Researcher: The target is 5-hydroxyisourate hydrolase from Kluyveromyces dobzhanskii CBS 2104.

Target sequence: MENVTYPSRMEGKDTVSGKPAADVVCSVSELLLNDDNTDAGTVESEFQFALGKTNSDGRVTQWVFEPNPSERSRLRELGIIEQSANKLDWQVLKPGHYKIRFHVGKYFRQKKETSFFPFVDIVFEVSDTRHYHIPLLLSNFGYTTYRGS

Starting minibinder: MISAEELFELIKEEYKDELSEDQFLYIEIILDIYSDDEETIEKLYKSFKRNKPDASKLFKEFSDNGKYYSKAKNPKIDDMVKIKDKKGYGKQ

Modeller: All structures and binding effects here are computed estimates, not measurements.

Researcher: Is I29L predicted to be beneficial for engaging the target?

Modeller: Yes, it is beneficial. The starting design has no reliable pose, whereas Leu29, on the binder's second helix, settles against a target strand surface formed by Val25, Leu51, Gly52 and Lys53. Leucine branches farther from the backbone than isoleucine, which may suit both the helix and this patch. This design becomes the baseline.

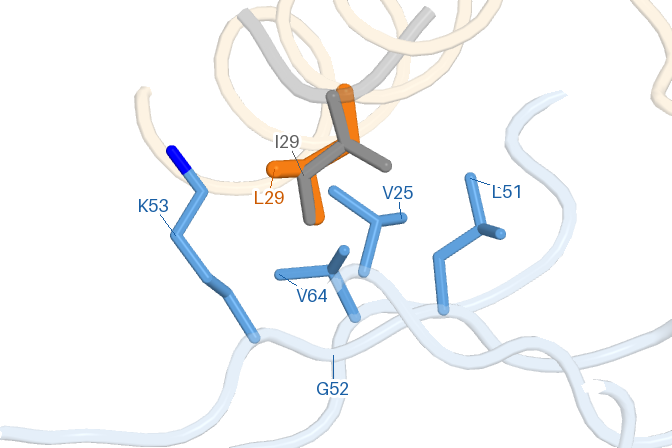
I29L beside target Val25, Leu51, Gly52 and Lys53, with the old side chain gray, the new one orange and the target's residues blue. Each close-up shows one of several predicted models, with close polar atoms joined by dashes; the description keeps to bonds found in a majority of the models.

Researcher: Is the S70L design expected to bind more tightly than the baseline?

Modeller: No, less tightly. The binder's loop residue Ser70 has no consistent target contact, yet with leucine the pose becomes uncertain. The contacts don't explain why.

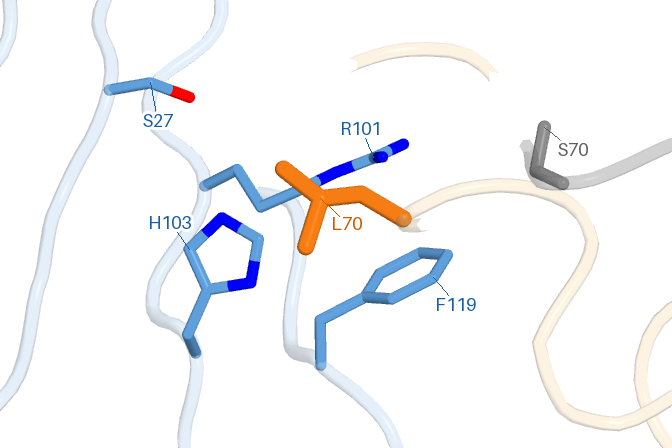
S70L laid onto the earlier pose, near target Ser27, Arg101, His103 and Phe119.

Researcher: Is predicted binding lower or higher after Y26S+S35Y+K91I?

Modeller: Lower. In the baseline, binder Tyr26 hydrogen-bonds to target Gln48 and lies against Leu51 and the Val64 to Pro67 loop. Binder Ser35 hydrogen-bonds to target Lys106, while binder Lys91 has no lasting contact. The new design cannot be placed reliably. Losing the ring is a plausible cause, but the three replacements share the result.

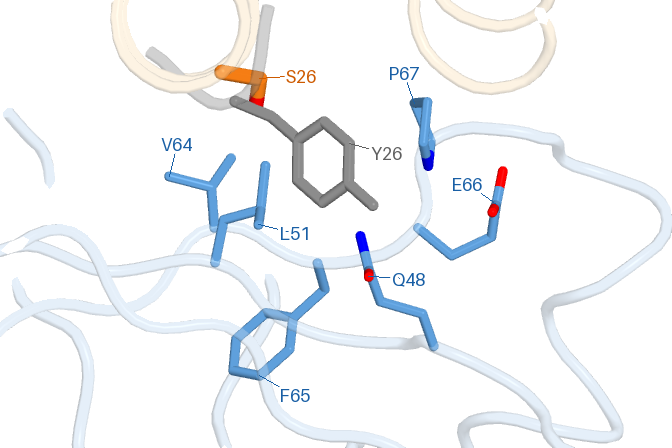
Y26S with target Gln48, Leu51 and Val64 to Pro67.

Researcher: Does Q23E count as beneficial in the predictions?

Modeller: No, it is detrimental. Binder Gln23 touches target Pro67 and Asn86 and hydrogen-bonds to the Pro67 backbone. With glutamate, no dependable pose emerges. It is similar in size but charged and unable to donate a hydrogen bond, so it probably suits a backbone carbonyl poorly.

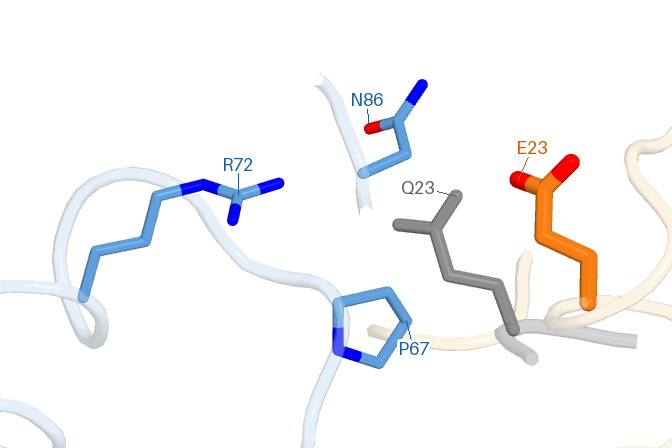
Q23E near target Pro67, Arg72 and Asn86.

Researcher: Should D22F+Y69I bind more tightly than the baseline?

Modeller: No, it is predicted to bind far less tightly. Binder Asp22 rests on target Val64, and binder Tyr69 on target Phe119. After the replacements, the binder's position is unresolved. Phenylalanine may crowd the first site, or isoleucine may be a poor substitute for an aromatic ring at the second.

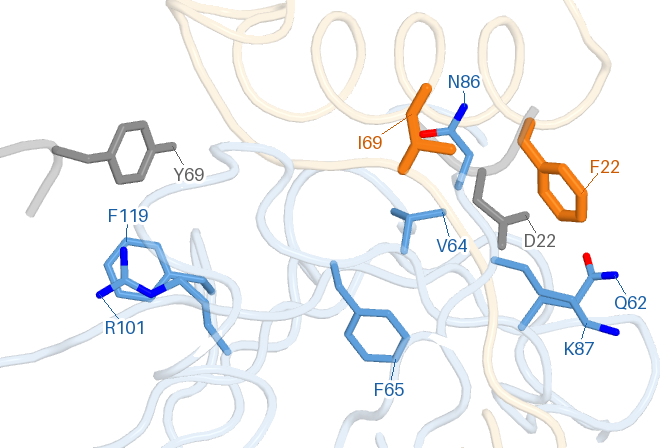
D22F+Y69I with target residues including Val64, Lys87 and Phe119.

Researcher: Is computed binding lower or higher after Y26A?

Modeller: Lower, and the pose is no longer trustworthy. This isolates binder Tyr26. A methyl group can neither hydrogen-bond to target Gln48 nor span Leu51 and the Val64 to Pro67 loop, so the tyrosine appears to be an anchor.

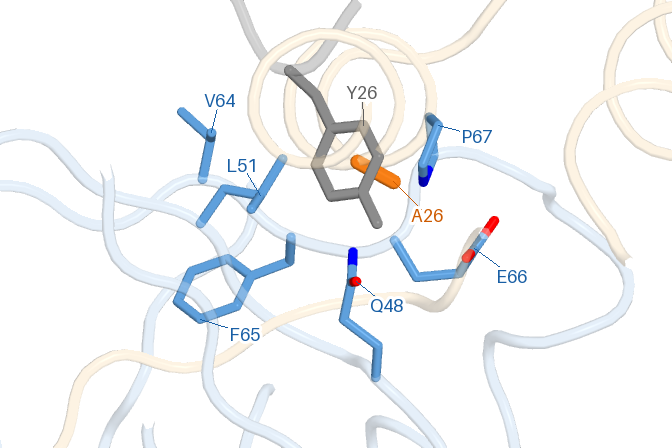
Y26A laid onto the earlier pose, facing target Gln48, Leu51 and Val64 to Pro67.

Researcher: Can L29K+G66E be expected to benefit engagement?

Modeller: No, it is predicted to be strongly detrimental, with no convincing pose. Lysine puts a positive charge where binder Leu29 covered target Val25 and Leu51, beside Lys53. Binder Gly66, on the fourth helix, only grazes target Arg101 and may lack room for a side chain. Either could be responsible.

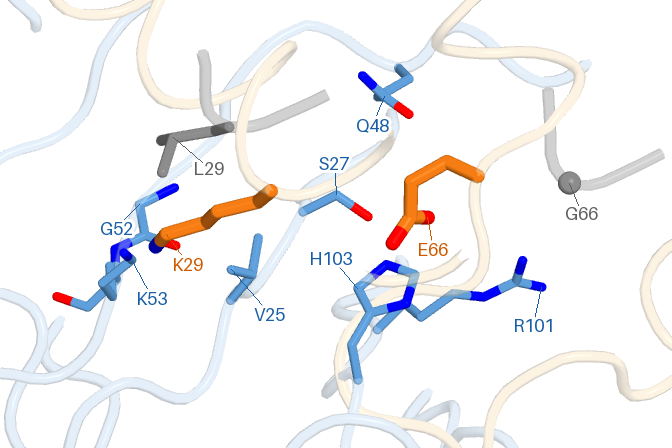
L29K+G66E laid onto the earlier pose, near target Val25, Gln48, Lys53 and Arg101.

Researcher: Does the L29V design bind more tightly in the model?

Modeller: No, far less tightly. Binder Leu29's fit against target Val25 and Leu51 to Lys53 gives way to an uncertain placement. Valine is shorter and, like the original isoleucine, branches next to the backbone, which suggests that hydrophobicity alone is insufficient here.

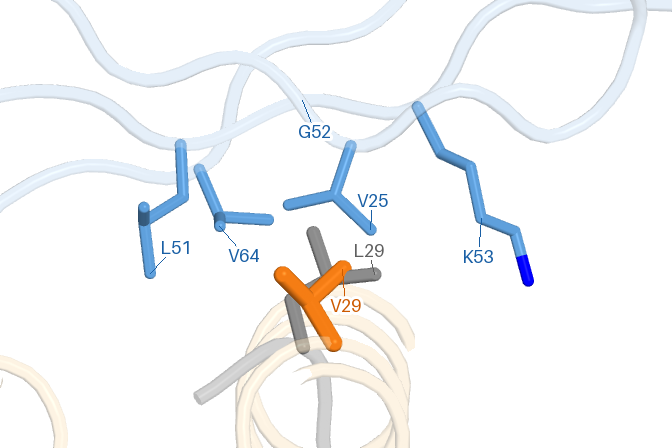
L29V with target Val25, Leu51, Gly52 and Lys53.

Researcher: Is predicted binding lower or higher after I30D?

Modeller: Neither; essentially the same. Binder Ile30 leans on target Leu51, while aspartate scarcely reaches it and the binder adopts a different pose. That contact seems dispensable, though the rearrangement complicates the comparison. The baseline remains I29L.

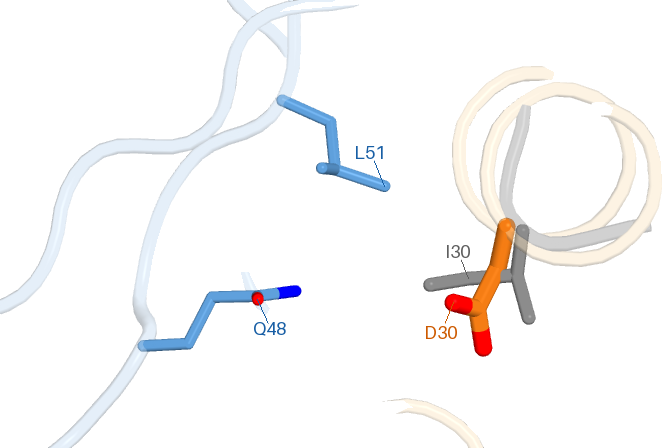
I30D near target Gln48 and Leu51.

Researcher: Would the predictions call Y26E+D64E beneficial?

Modeller: No, it is detrimental, and the docking becomes unreliable. Binder Asp64 has no regular target contact. Glutamate at binder position 26 removes the ring and brings negative charge toward target Leu51, Val64 and Glu66. That fits the Y26A result, although D64E may contribute.

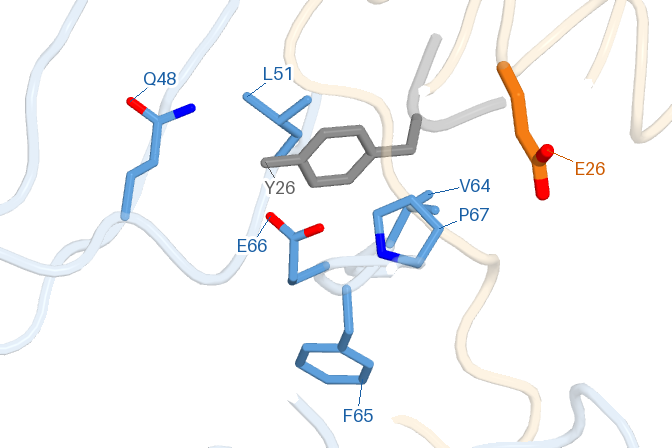
Y26E facing target Gln48, Leu51, Val64 and Glu66.

Researcher: Is D22A+K91Q modelled as binding more tightly than the baseline?

Modeller: No, less tightly, without a well-defined pose. Alanine shortens the binder side chain that meets target Val64 and removes its charge, while binder Lys91 has no persistent contact to lose. Aspartate may matter at position 22, but neither design replacing it does so alone.

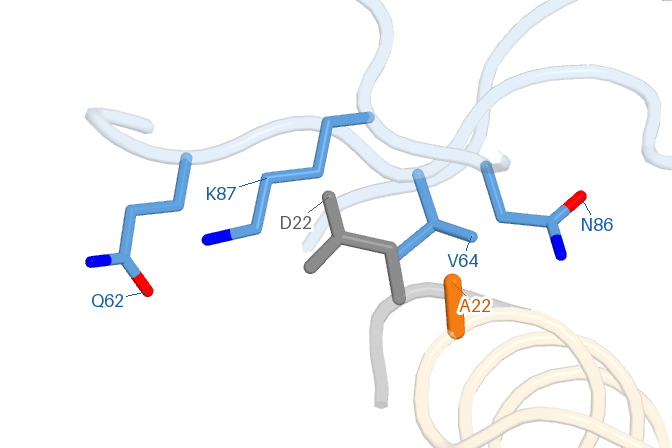
D22A near target Gln62, Val64, Asn86 and Lys87.

Researcher: Is expected binding lower or higher after L29Y?

Modeller: Neither; about the same. Binder Tyr29 keeps target Leu51, Gly52 and Lys53 but trades Val25 for Val64. The pose shifts, and binder Asp32 picks up target Val25. The patch apparently accepts a larger side chain that keeps its bulk away from the backbone. Leucine stays in the baseline.

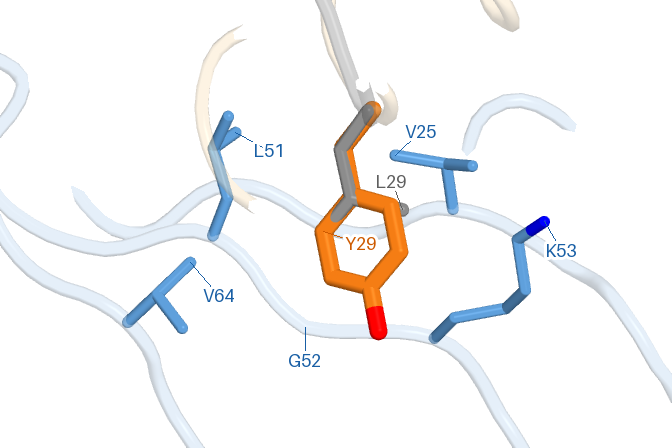
L29Y with target Val25, Leu51, Gly52, Lys53 and Val64.

Researcher: Can F59L+K60M be regarded as beneficial?

Modeller: Yes, it is predicted to be highly beneficial. On the binder's fourth helix, Phe59 contacts target Pro67 and Asn68, while Lys60 only brushes Asn68. Now, in a different pose, Leu59 sits on Pro67 and Met60 lies against Asn68. A smaller hydrophobic residue and an uncharged, flexible neighbour may fit this loop better, though neither can be credited alone. Both join the baseline.

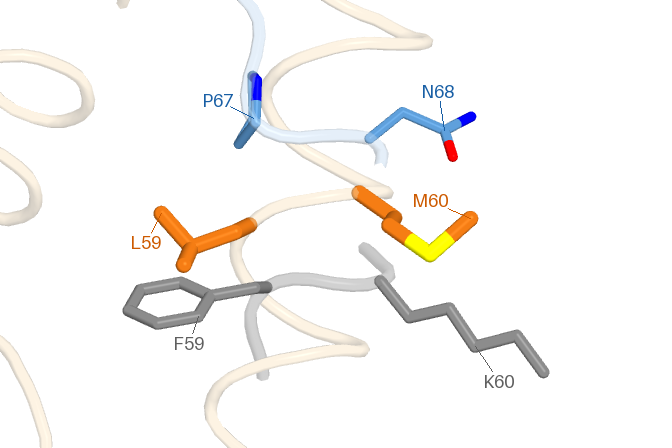
F59L+K60M at target Pro67 and Asn68, with the old binder laid onto the new pose.

Researcher: Is Q23R+D32P+I33Q predicted to bind more tightly than this baseline?

Modeller: No, far less tightly, and in another pose. Binder position 23 loses target Asn86. Binder Asp32 had touched target Val25 and made a backbone hydrogen bond to Lys106, which proline hardly contacts. Binder Ile33 had covered target Val25 and His103, whereas glutamine just skims Gln48 and Leu51. Proline may also distort the second helix, but the effects are inseparable.

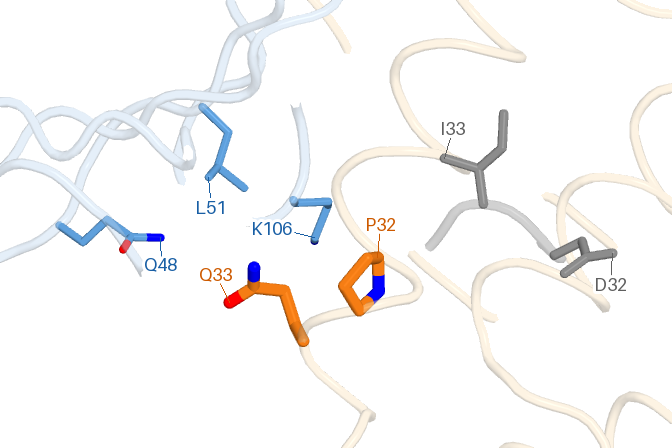
D32P and I33Q near target Gln48, Leu51 and Lys106, with the old binder laid onto the new pose.

Researcher: Is modelled binding lower or higher after I33L?

Modeller: Lower. Binder Leu33 keeps target His103 but loses Val25. As the pose shifts, binder Leu29 and Asp32 also leave Val25, and binder Asp22 loses its hydrogen bond to target Gln62. A new contact between binder Asp36 and target Lys106 evidently doesn't compensate. Isoleucine's shape seems to help seat the helix here, so it stays.

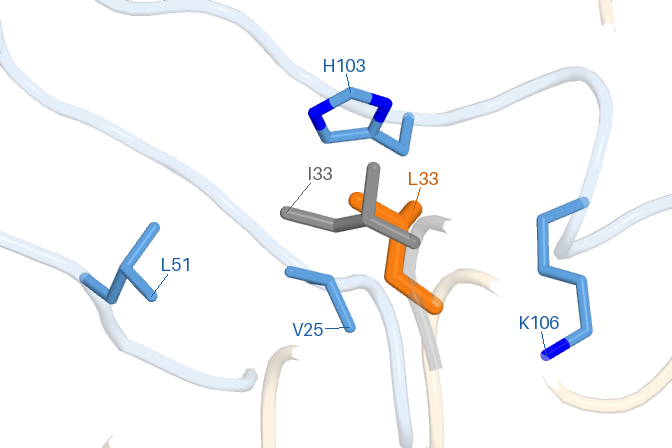
I33L with target Val25, Leu51, His103 and Lys106.

Researcher: Is D32E+K73S+V81K expected to be beneficial for engagement?

Modeller: Yes, it is beneficial. Binder Glu32 keeps target Val25 and exchanges the backbone hydrogen bond to Lys106 for a salt bridge with Lys53, plausibly through its longer reach. Binder Gly66 also gains a backbone hydrogen bond to target Gln48. Binder positions 73 and 81 have no stable contact before or after, so D32E is the likeliest contributor, though it isn't isolated. All three are carried forward.

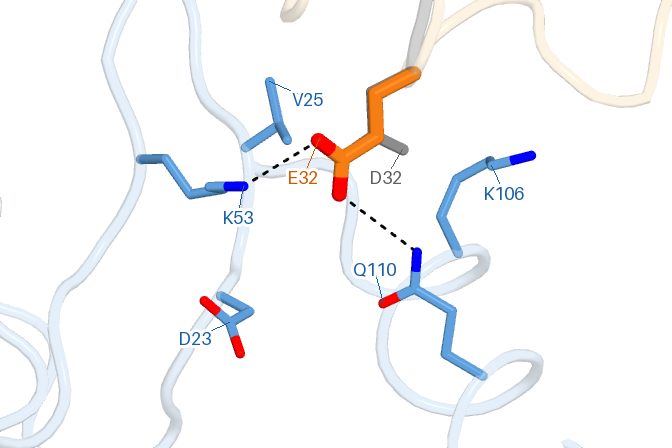
D32E near target Val25, Lys53 and Lys106.

Researcher: Which design is best overall?

Modeller: The one carrying I29L+D32E+F59L+K60M+K73S+V81K. It has a confidently modelled interface and is predicted to bind far better than the start.

Its sequence is: MISAEELFELIKEEYKDELSEDQFLYIELILEIYSDDEETIEKLYKSFKRNKPDASKLLMEFSDNGKYYSKASNPKIDDMKKIKDKKGYGKQ

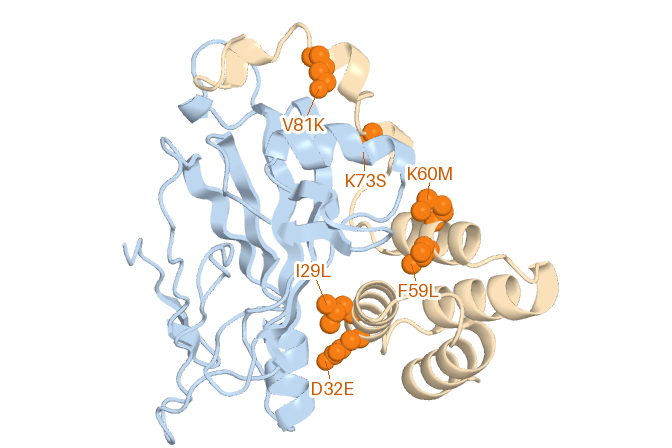
The final complex, with the target pale blue, the binder pale orange and side chains that differ from the start as orange spheres.

Researcher: What does this target want from a binder?

Modeller: The predictions favor a helix with a well-fitted hydrophobic face: binder Tyr26 over target Leu51, Val64, Phe65 and Pro67, Leu29 over Val25 and Leu51 to Lys53, and Ile33 on Val25 and His103. Acidic residues flank it, with binder Asp22 pairing with target Lys87, Glu32 with Lys53, and Asp36 with Lys106 and Arg109. Binder Gln23 adds a neutral hydrogen bond to target Asn86.

They also favor nonpolar side chains at binder positions 59 and 60, around target Pro67 to Pro69. Binder Tyr68 and Tyr69 supply packing and hydrogen bonds around target Glu46, although Tyr68 is never varied.

The predictions argue against removing the ring at binder position 26, and against valine or isoleucine at 29, leucine at 33 or 70, and glutamate at 23. Lysine at 29 and proline at 32 are suspect, though seen only in combinations. Side-chain shape appears to matter at each position: replacing isoleucine with leucine improves predicted binding at 29 and weakens it at 33.